Biochemist: Which surface does our 68-residue minibinder cover on its target, a MarR family transcriptional regulator from Comamonadaceae?

The target is: MLYVKTDAGRGEMQGRAHPLTPSQRQVLILCDGERHLEDLLDMMPVHSCKPALDHLIAAGLVVLRDAAEKVKPVEVELSESDRYRAVVELATSMAADLGFTARIKAQLQIEKAQSMQDLTDVVDLLCKHLKATPLMALRLNKLKQLVHA

The starting binder is: DEVEELIEELARAILRRIEREFRERGLSERFFLRRIFFDYKNFRLYFSFEDPGRYFVRFDFNGEIYIR

Modelled complex:
């Protein structure tokens, strides 16, 4: 079960409409849809983290969801920055199938990238090192479409 | 050895992005790194700064940085 920001919670990150304590705001930042309670407790003292989570849920800023129930954004015509982010996300997902050292190298290239052209090198690295299963071939095609669009 | 060097280089590159985000938000004068933790199990980097209750940064390798 994962802690996920609601639409109201995401709006709070852009505007400060709710009177949140510093602890509550810090916990809200960490509720990104990828953290269980134990992950949050690794970052925050339990005596401040749990009450903050309870408050955020009661205020409608955070919900607890199954990982399989994560809300997916509706895909529309992508801006250039959205396309760049989509490439980073897909490449990062595919890098998880690399060996550990190769994964770190791929992530370093992704992090150092400053343009879509820089990400082309990451695509080449993934193509070279990943096994060409049918699923991986679909992912590689998508990645190439995003990079070269 | 080589893996540790690569992880350090990755953390340094991400730290530069975090520092840029702090600067853009007017927080640069309170930017004191306390801990870098690499979670090998989940393949994630965590950075904590100055006051854990005031500034948390989680780096998602998908390119997003979450600051308070």
């Amino acid at each position: 079960m994962l802690y996920v920001k609601t639409d109201a919670g995401r709006g709070e990150m852009q505007g400060r409409a709710h009177p949140l304590t510093p602890s509550q705001r810090q916990v809200l930042i960490l509720c990104d849809g990828e953290r269980h309670l134990e992950d949050l407790l690794d970052m925050m003292p339990v005596h401040s983290c749990k009450p903050a989570l309870d408050h955020l849920i009661a205020a409608g800023l955070v919900v607890l969801r199954d990982a399989a129930e994560k809300v997916k954004p509706v895909e529309v015509e992508l801006s250039e920055s959205d396309r760049y982010r989509a490439v980073v996300e897909l490449a990062t997902s595919m890098a998880a199938d690399l060996g550990f050292t190769a994964r770190i190298k791929a992530q370093l290239q992704i992090e150092k990238a400053q343009s879509m052209q820089d990400l082309t090198d990451v695509v080449d690295l993934l193509c070279k090192h990943l096994k060409a299963t049918p699923l991986m071939a679909l992912r590689l095609n998508k990645l190439k479409q995003l990079v070269h669009a | 050895d080589e893996v540790e060097e690569l992880i350090e280089e990755l953390a340094r590159a991400i730290l530069r992005r975090i520092e840029r985000e702090f600067r853009e938000r007017g927080l640069s004068e309170r930017f004191f790194l306390r801990r870098i933790f690499f979670d090998y199990k989940n393949f994630r980097l965590y950075f904590s700064f100055e006051d854990p209750g005031r500034y948390f940064v989680r780096f998602d390798f998908n390119g997003e940085i979450y600051i308070r």

Structural biologist: Mainly a helix, where the target presents hydrophobic Phe100, Ile104 and Leu108 among polar Arg103, Lys105, Gln107, Glu111 and Lys112. The binder meets it with its own helix, strands and loops. All structures and binding effects here are computed, not measured.

Biochemist: What if the binder has isoleucine in place of Leu10, glutamate in place of Ala13, phenylalanine in place of Arg58 and proline in place of Asp60?

Structural biologist: Leu10 rests against the target's Gln107, Leu108 and Glu111, Ala13 grazes the last two, and the others lack steady partners. The modelled interaction gets weaker, with no reliable placement. Proline may disturb its strand, or glutamate may repel Glu111.

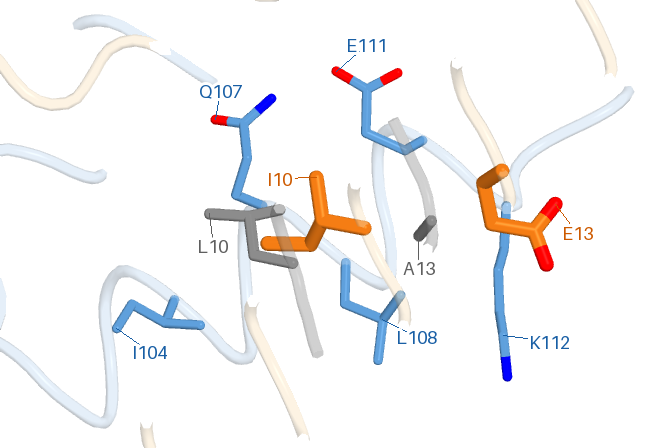
Isoleucine in place of Leu10 and glutamate in place of Ala13, old side chains gray and new orange, with target residues including Leu108 and Glu111 in blue. Throughout, dashed lines are the polar contacts of just the one model drawn; some don't hold up in repeat predictions, and the text doesn't count them.

Biochemist: And isoleucine in place of Glu21, arginine in place of Glu24, glutamate in place of Tyr40 and histidine in place of Glu64?

Structural biologist: Tyr40 touches target Phe100, Glu64 lies near target Glu89, and the other two make no lasting contact. The modelled interface improves, making this the best design so far. Glu40 still touches Phe100, while a shift brings binder Phe59 onto target Gln107 and binder Phe61 onto target Ile104. Relieving repulsion from Glu89 may contribute.

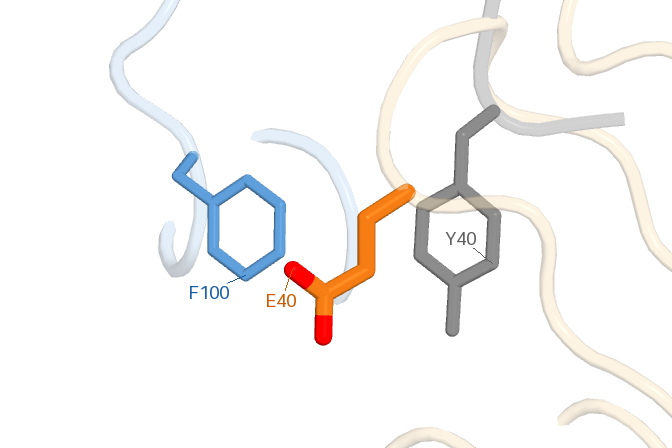
Glutamate in place of Tyr40, beside target Phe100.

Biochemist: Building on that, what about valine in place of Leu6, tyrosine in place of Glu9, alanine in place of Arg17 and glutamate in place of Phe43?

Structural biologist: Leu6 skims the target helix, Glu9 touches its Leu108, Arg17 forms a salt bridge with its Glu111, and Phe43 covers its Phe100, Arg103 and Ile104. This mutant is predicted to bind far more weakly, and its position is uncertain. Losing the bridge and charging a hydrophobic contact could both hurt.

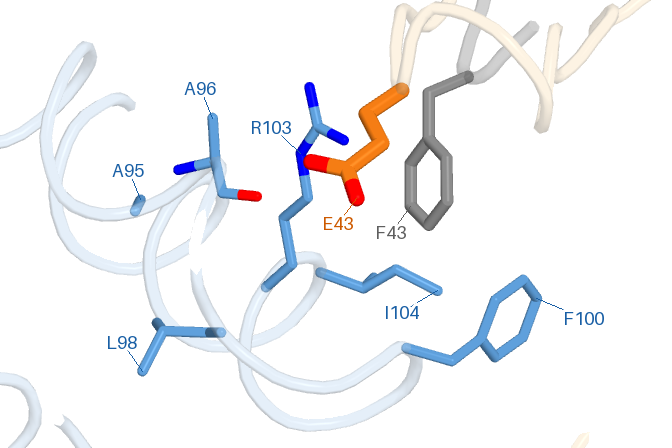
Glutamate in place of Phe43, overlaid on the earlier pose near target Phe100, Arg103 and Ile104.

Biochemist: Tyrosine in place of Ile14, with arginine in place of Phe59?

Structural biologist: The originals contact target Glu111 and Gln107, respectively. The modelled interface deteriorates. Tyr14 hydrogen-bonds to Gln107 and Arg59 pairs with Glu111, but the binder moves, taking its Leu10 off Glu111 and its Phe61 off target Ile104. The polar gains apparently fail to repay the lost packing.

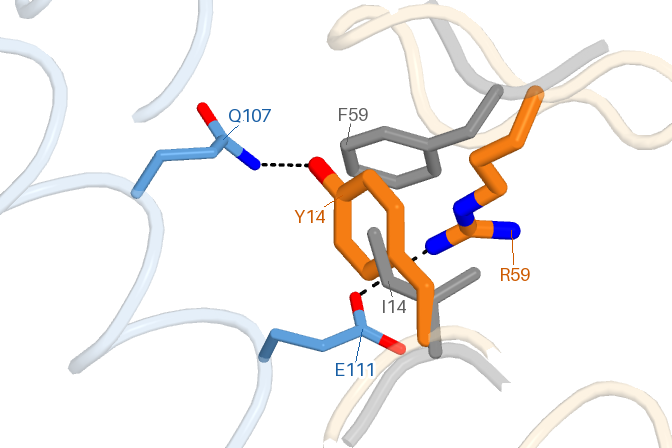
Tyrosine in place of Ile14 and arginine in place of Phe59, in the new pose by target Gln107 and Glu111.

Biochemist: How about glutamate in place of Ala13 and lysine in place of Arg17?

Structural biologist: On the binder helix, Ala13 brushes target Glu111 and Lys112, and Arg17 bridges to Glu111. The modelled interaction gets much weaker, leaving no dependable pose. Perhaps Glu111 repels the added acid, and lysine's shorter reach matters.

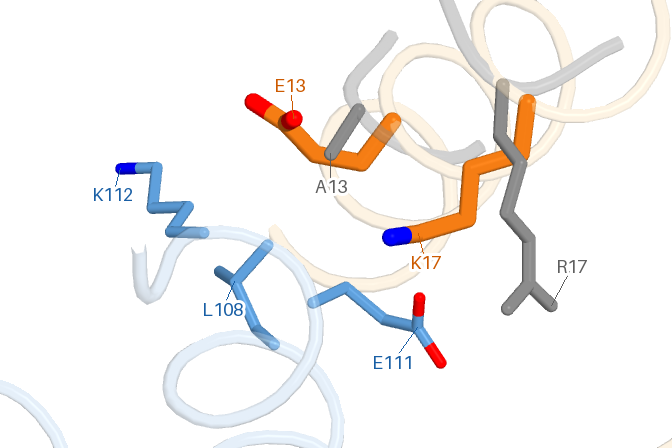
Glutamate in place of Ala13 and lysine in place of Arg17, near target Glu111 and Lys112.

Biochemist: Tyrosine in place of Phe38 and alanine in place of Glu40?

Structural biologist: Both originals touch target Phe100, and Phe38 also reaches target Ile104. The pair is predicted to impair binding severely. New contacts are unclear, but burying a hydroxyl could be costly.

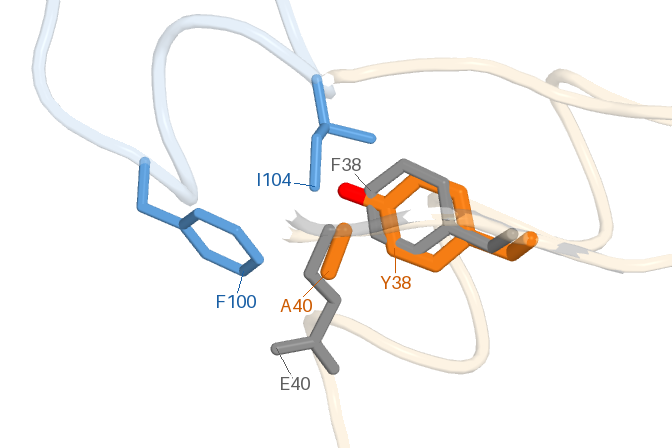
Tyrosine in place of Phe38 and alanine in place of Glu40, on the earlier pose by target Phe100 and Ile104.

Biochemist: What of phenylalanine in place of Ile7 and leucine in place of Glu40?

Structural biologist: Ile7 meets target Ile104, and Glu40 meets target Phe100. The modelled interface deteriorates sharply, without a settled arrangement. The ring may be too bulky for that helix position.

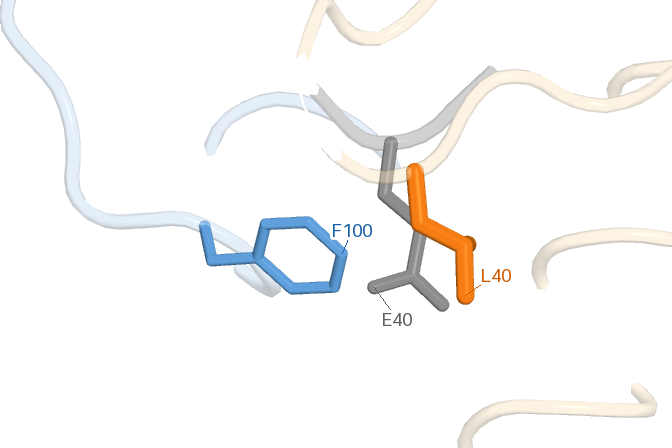
Leucine in place of Glu40, on the earlier pose beside target Phe100.

Biochemist: Glutamine in place of Phe43 and tryptophan in place of Phe59?

Structural biologist: From the strands, Phe43 covers target Phe100, Arg103 and Ile104, and Phe59 touches target Gln107. This mutant is predicted to bind more tightly and is carried forward. Gln43 keeps Phe100 and hydrogen-bonds to the backbone of target Leu98, while Trp59 keeps Gln107. The binder shifts, setting its Ile7 against Phe100, its Tyr55 against target Ile29 and its Arg25 near target Arg35. A neutral amide may suit the edge of this hydrophobic patch.

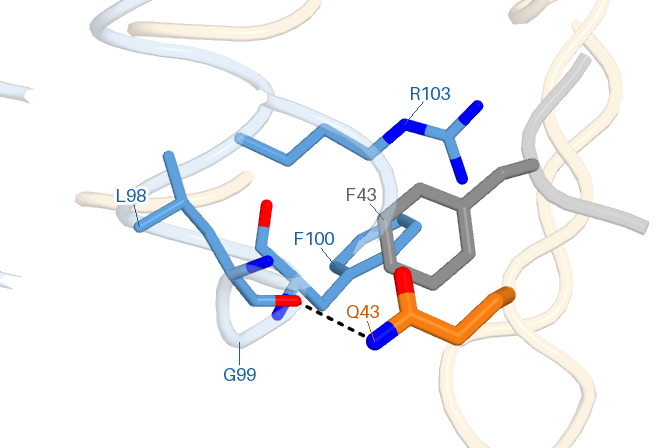
Glutamine in place of Phe43, in the new pose near target Leu98 and Phe100.

Biochemist: Then glutamate in place of Gly53 and leucine in place of Ile65?

Structural biologist: Gly53, in a loop, has no regular partner; Ile65, on a strand, touches target Met43. The modelled interaction gets far weaker. Leu65 loses Met43 and the binder moves, gaining hydrogen bonds but pulling its Val3 and Ile7 off target Thr101 and Phe100. The loop may need glycine's flexibility, or the strand isoleucine's shape.

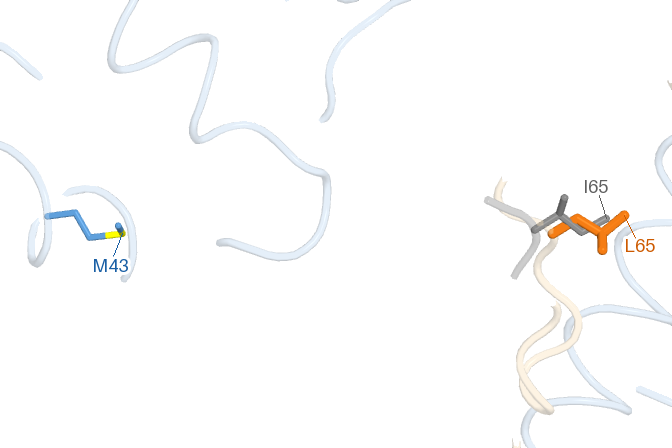
Leucine in place of Ile65, with target Met43.

Biochemist: Consider aspartate in place of Leu6, phenylalanine in place of Arg25, tyrosine in place of Phe61 and arginine in place of Ile67.

Structural biologist: Leu6 touches target Lys105, Arg25 neighbours target Arg35, Phe61 nestles among target Phe100, Arg103 and Ile104, and Ile67 holds target Gln26. Together these replacements are predicted to impair binding greatly. No clear pose emerges, possibly because nonpolar contacts become charged.

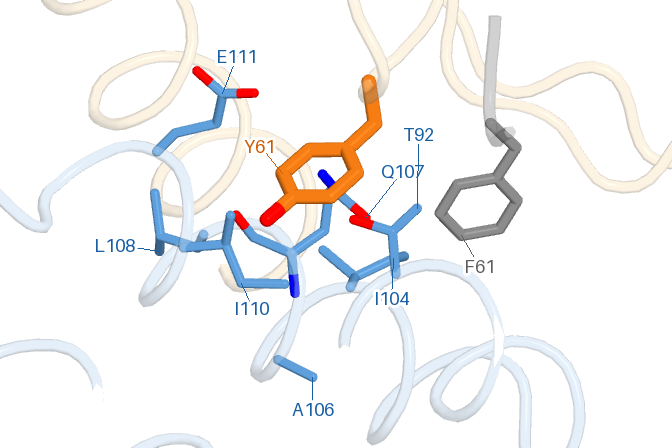
Tyrosine in place of Phe61, on the earlier pose near target Ile104 and Gln107.

Biochemist: Glutamine in place of Leu45 and lysine in place of Arg54?

Structural biologist: Leu45 only grazes target Ile104, and Arg54 has no steady partner. The modelled interface deteriorates badly, with no trustworthy placement. Those contacts don't explain it; Leu45 might support the binder's fold.

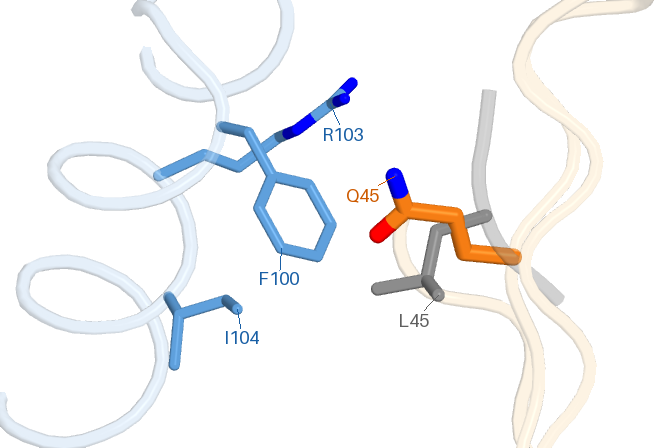
Glutamine in place of Leu45, near target Phe100, Arg103 and Ile104.

Biochemist: What about tryptophan in place of Leu27, glutamine in place of both Arg54 and Phe61, and glutamate in place of Asn62?

Structural biologist: Leu27 and Arg54 lack stable contacts. Phe61 covers the target's Phe100 patch, and both its backbone and Asn62 hydrogen-bond to target Arg103. The mutant is predicted to bind much more weakly. Its pose is unresolved, plausibly because that loop loses its grip.

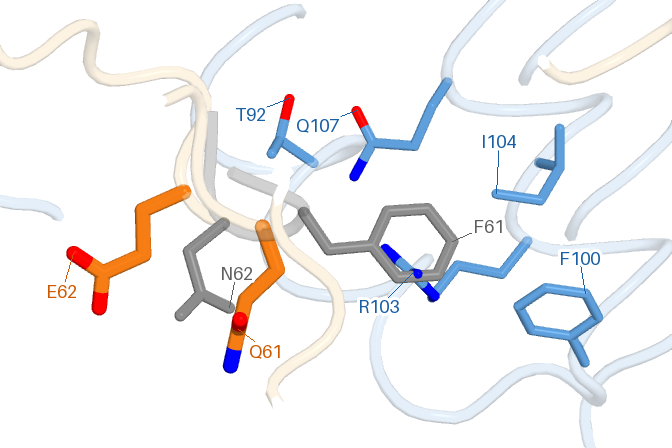
Glutamine in place of Phe61 and glutamate in place of Asn62, by target Phe100, Arg103 and Ile104.

Biochemist: Methionine in place of Arg54, with leucine in place of Ile65?

Structural biologist: Only Ile65 has a steady partner, target Met43. The modelled interaction gets much weaker. That contact disappears, the binder shifts, and its Gln43 trades target Leu98 for target Arg103. The recurring leucine looks suspect, since it favors strands less than isoleucine does.

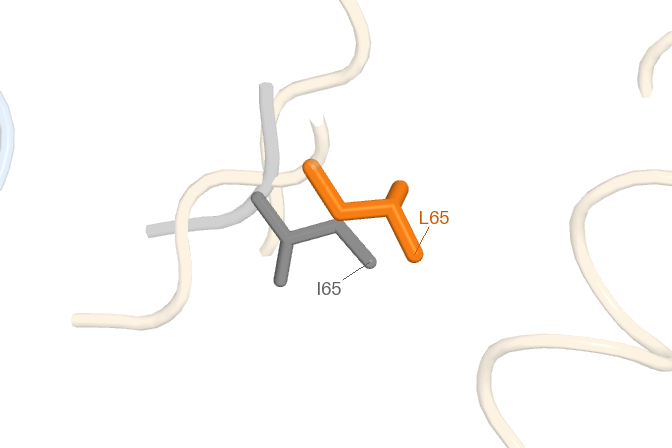
Leucine in place of Ile65, in the new pose with no target residue close enough to draw.

Biochemist: Tryptophan in place of both Glu9 and Phe38?

Structural biologist: Glu9 touches target Leu108 and pairs with target Lys112; Phe38 lies against target Phe100. The modelled interface deteriorates greatly, and placement becomes uncertain. A lost salt bridge and crowding are both plausible causes.

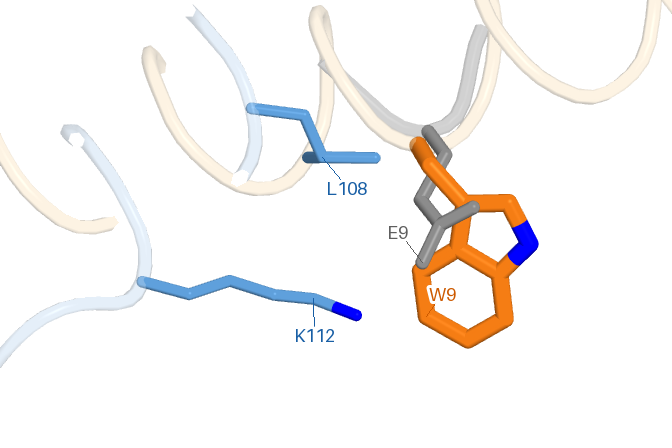
Tryptophan in place of Glu9, on the earlier pose by target Leu108 and Lys112.

Biochemist: Valine in place of Ile14 and leucine in place of Arg25?

Structural biologist: Ile14 touches target Glu111, while Arg25 sits near the like charge of target Arg35. The modelled interaction gets stronger, giving a new best design so far. Val14 keeps Glu111, which binder Trp59 now touches and hydrogen-bonds to, and Leu25 settles against target Ile29 and Asp32. Exchanging repulsion for packing probably helps, though valine may also make room for Trp59.

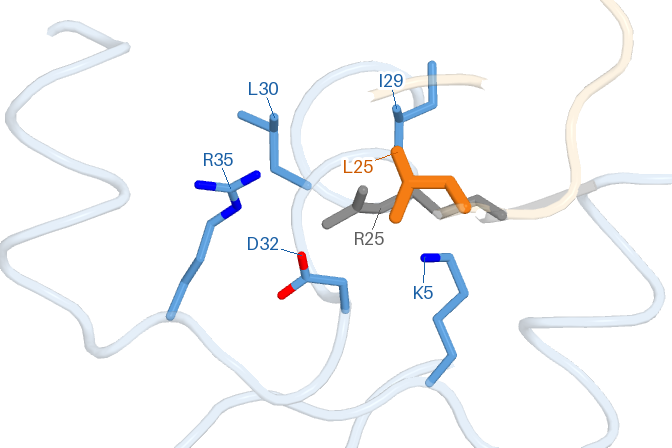
Leucine in place of Arg25, near target Ile29, Asp32 and Arg35.

Biochemist: And isoleucine in place of Tyr55, with leucine in place of Ile65?

Structural biologist: Tyr55 leans on target Ile29; Ile65 now just brushes target Met43. This mutant is predicted to bind far more weakly. Neither new residue holds a contact, and a shift takes binder Val3 and Ile7 off target Phe100. Leu65 is again implicated, though never seen alone.

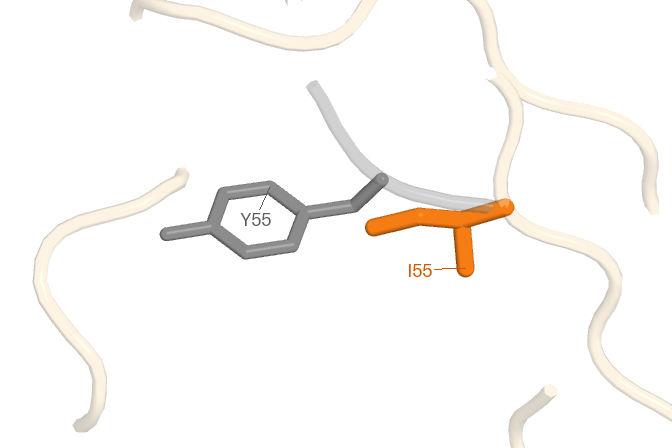
Isoleucine in place of Tyr55, in the new pose with no target residue near enough to show.

Biochemist: Take valine in place of Glu40, glutamate in place of Phe61, asparagine in place of His64 and serine in place of Ile67.

Structural biologist: Glu40 and Phe61 contact the target's Phe100 patch, His64 has no firm partner, and Ile67 touches target Gln26 and Ile29. The set is predicted to impair binding severely, with no convincing pose. Stripping hydrophobic side chains from both patches is a likely cause.

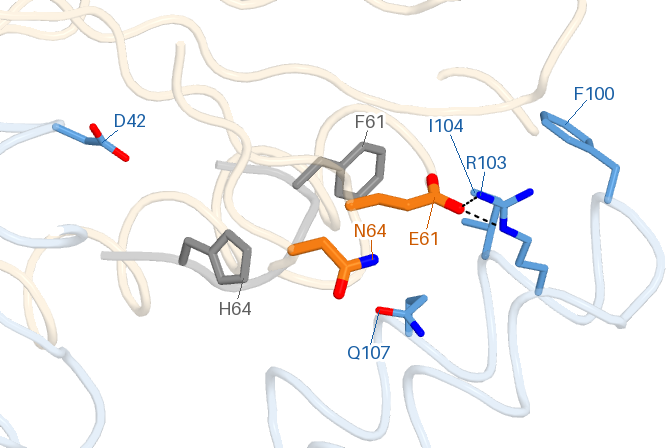
Glutamate in place of Phe61 and asparagine in place of His64, with target Asp42, Phe100 and Arg103.

Biochemist: Methionine in place of Arg17 and arginine in place of Leu25?

Structural biologist: Arg17 pairs with target Glu111, and Leu25 contacts target Ile29 and Asp32. The modelled interaction gets weaker. Met17 scarcely reaches Glu111 and Arg25 finds no steady partner, so either loss could be responsible.

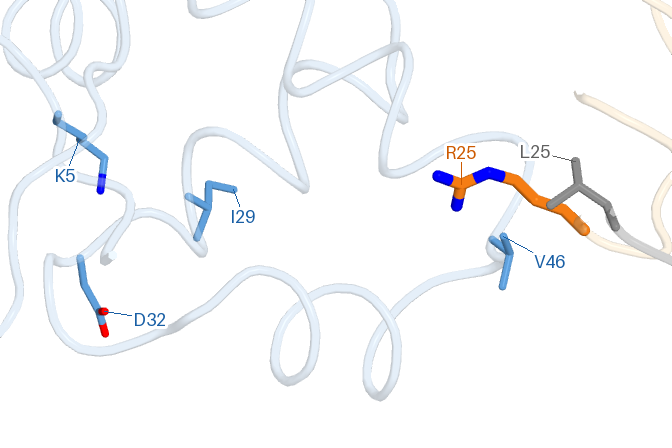
Arginine in place of Leu25, near target Ile29 and Asp32.

Biochemist: Aspartate in place of Ile21 and tryptophan in place of Phe61?

Structural biologist: Ile21 skims target Arg35; Phe61 sits against target Phe100, Arg103 and Ile104. The modelled interface deteriorates sharply. Trp61 keeps those neighbours but loses the backbone hydrogen bond to Arg103, and Asp21 holds nothing. Binder Ile7 and Glu40 leave Phe100, and binder Leu25 leaves target Asp32. The larger ring may pry the surfaces apart, or aspartate may unsettle the helix.

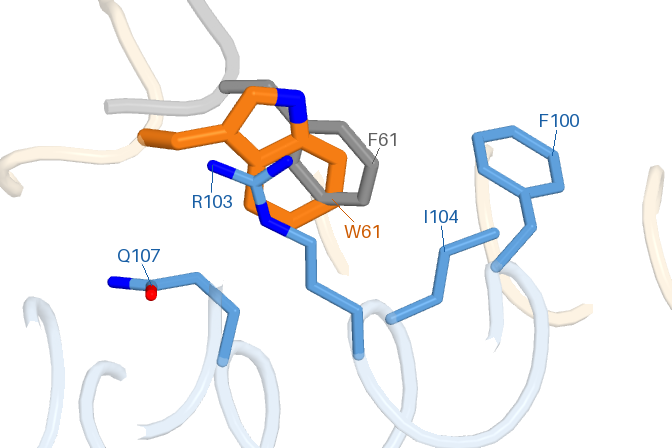
Tryptophan in place of Phe61, among target Phe100, Arg103 and Ile104.

Biochemist: Which design is best overall?

Structural biologist: The one carrying Val14, Ile21, Arg24, Leu25, Glu40, Gln43, Trp59 and His64. It is predicted to bind far more tightly than the start, with a confidently modelled interface.

Its sequence is: DEVEELIEELARAVLRRIERIFRRLGLSERFFLRRIFFDEKNQRLYFSFEDPGRYFVRWDFNGHIYIR

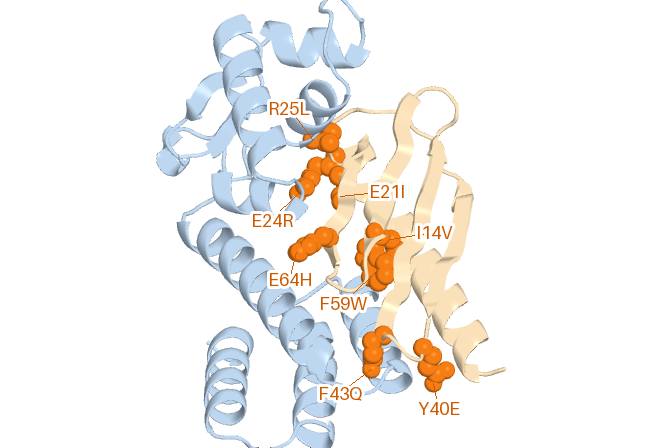
The final complex, target pale blue and binder pale orange, with side chains that differ from the start as orange spheres.

Biochemist: So what does this target want from a binder?

Structural biologist: The predictions favor hydrophobic cover for the target's Phe100, Ile104 and Leu108, supplied by binder Val3, Ile7, Leu10, Phe38 and Phe61. Around that they favor matched polar groups: binder Glu9 and Arg17 opposite target Lys112 and Glu111, and hydrogen bonds from binder Gln43, Trp59 and Asn62 to the target's Leu98 backbone, Glu111 and Arg103. A second patch, around target Ile29, takes nonpolar or aromatic side chains at binder positions 25, 27, 55 and 67.

Because the replacements come in groups, individual roles remain inferences. Still, the predictions argue against facing like charges, charging hydrophobic contacts, enlarging binder Ile7, Phe38 or Phe61, putting leucine in place of Ile65, and gaining hydrogen bonds at the expense of packing.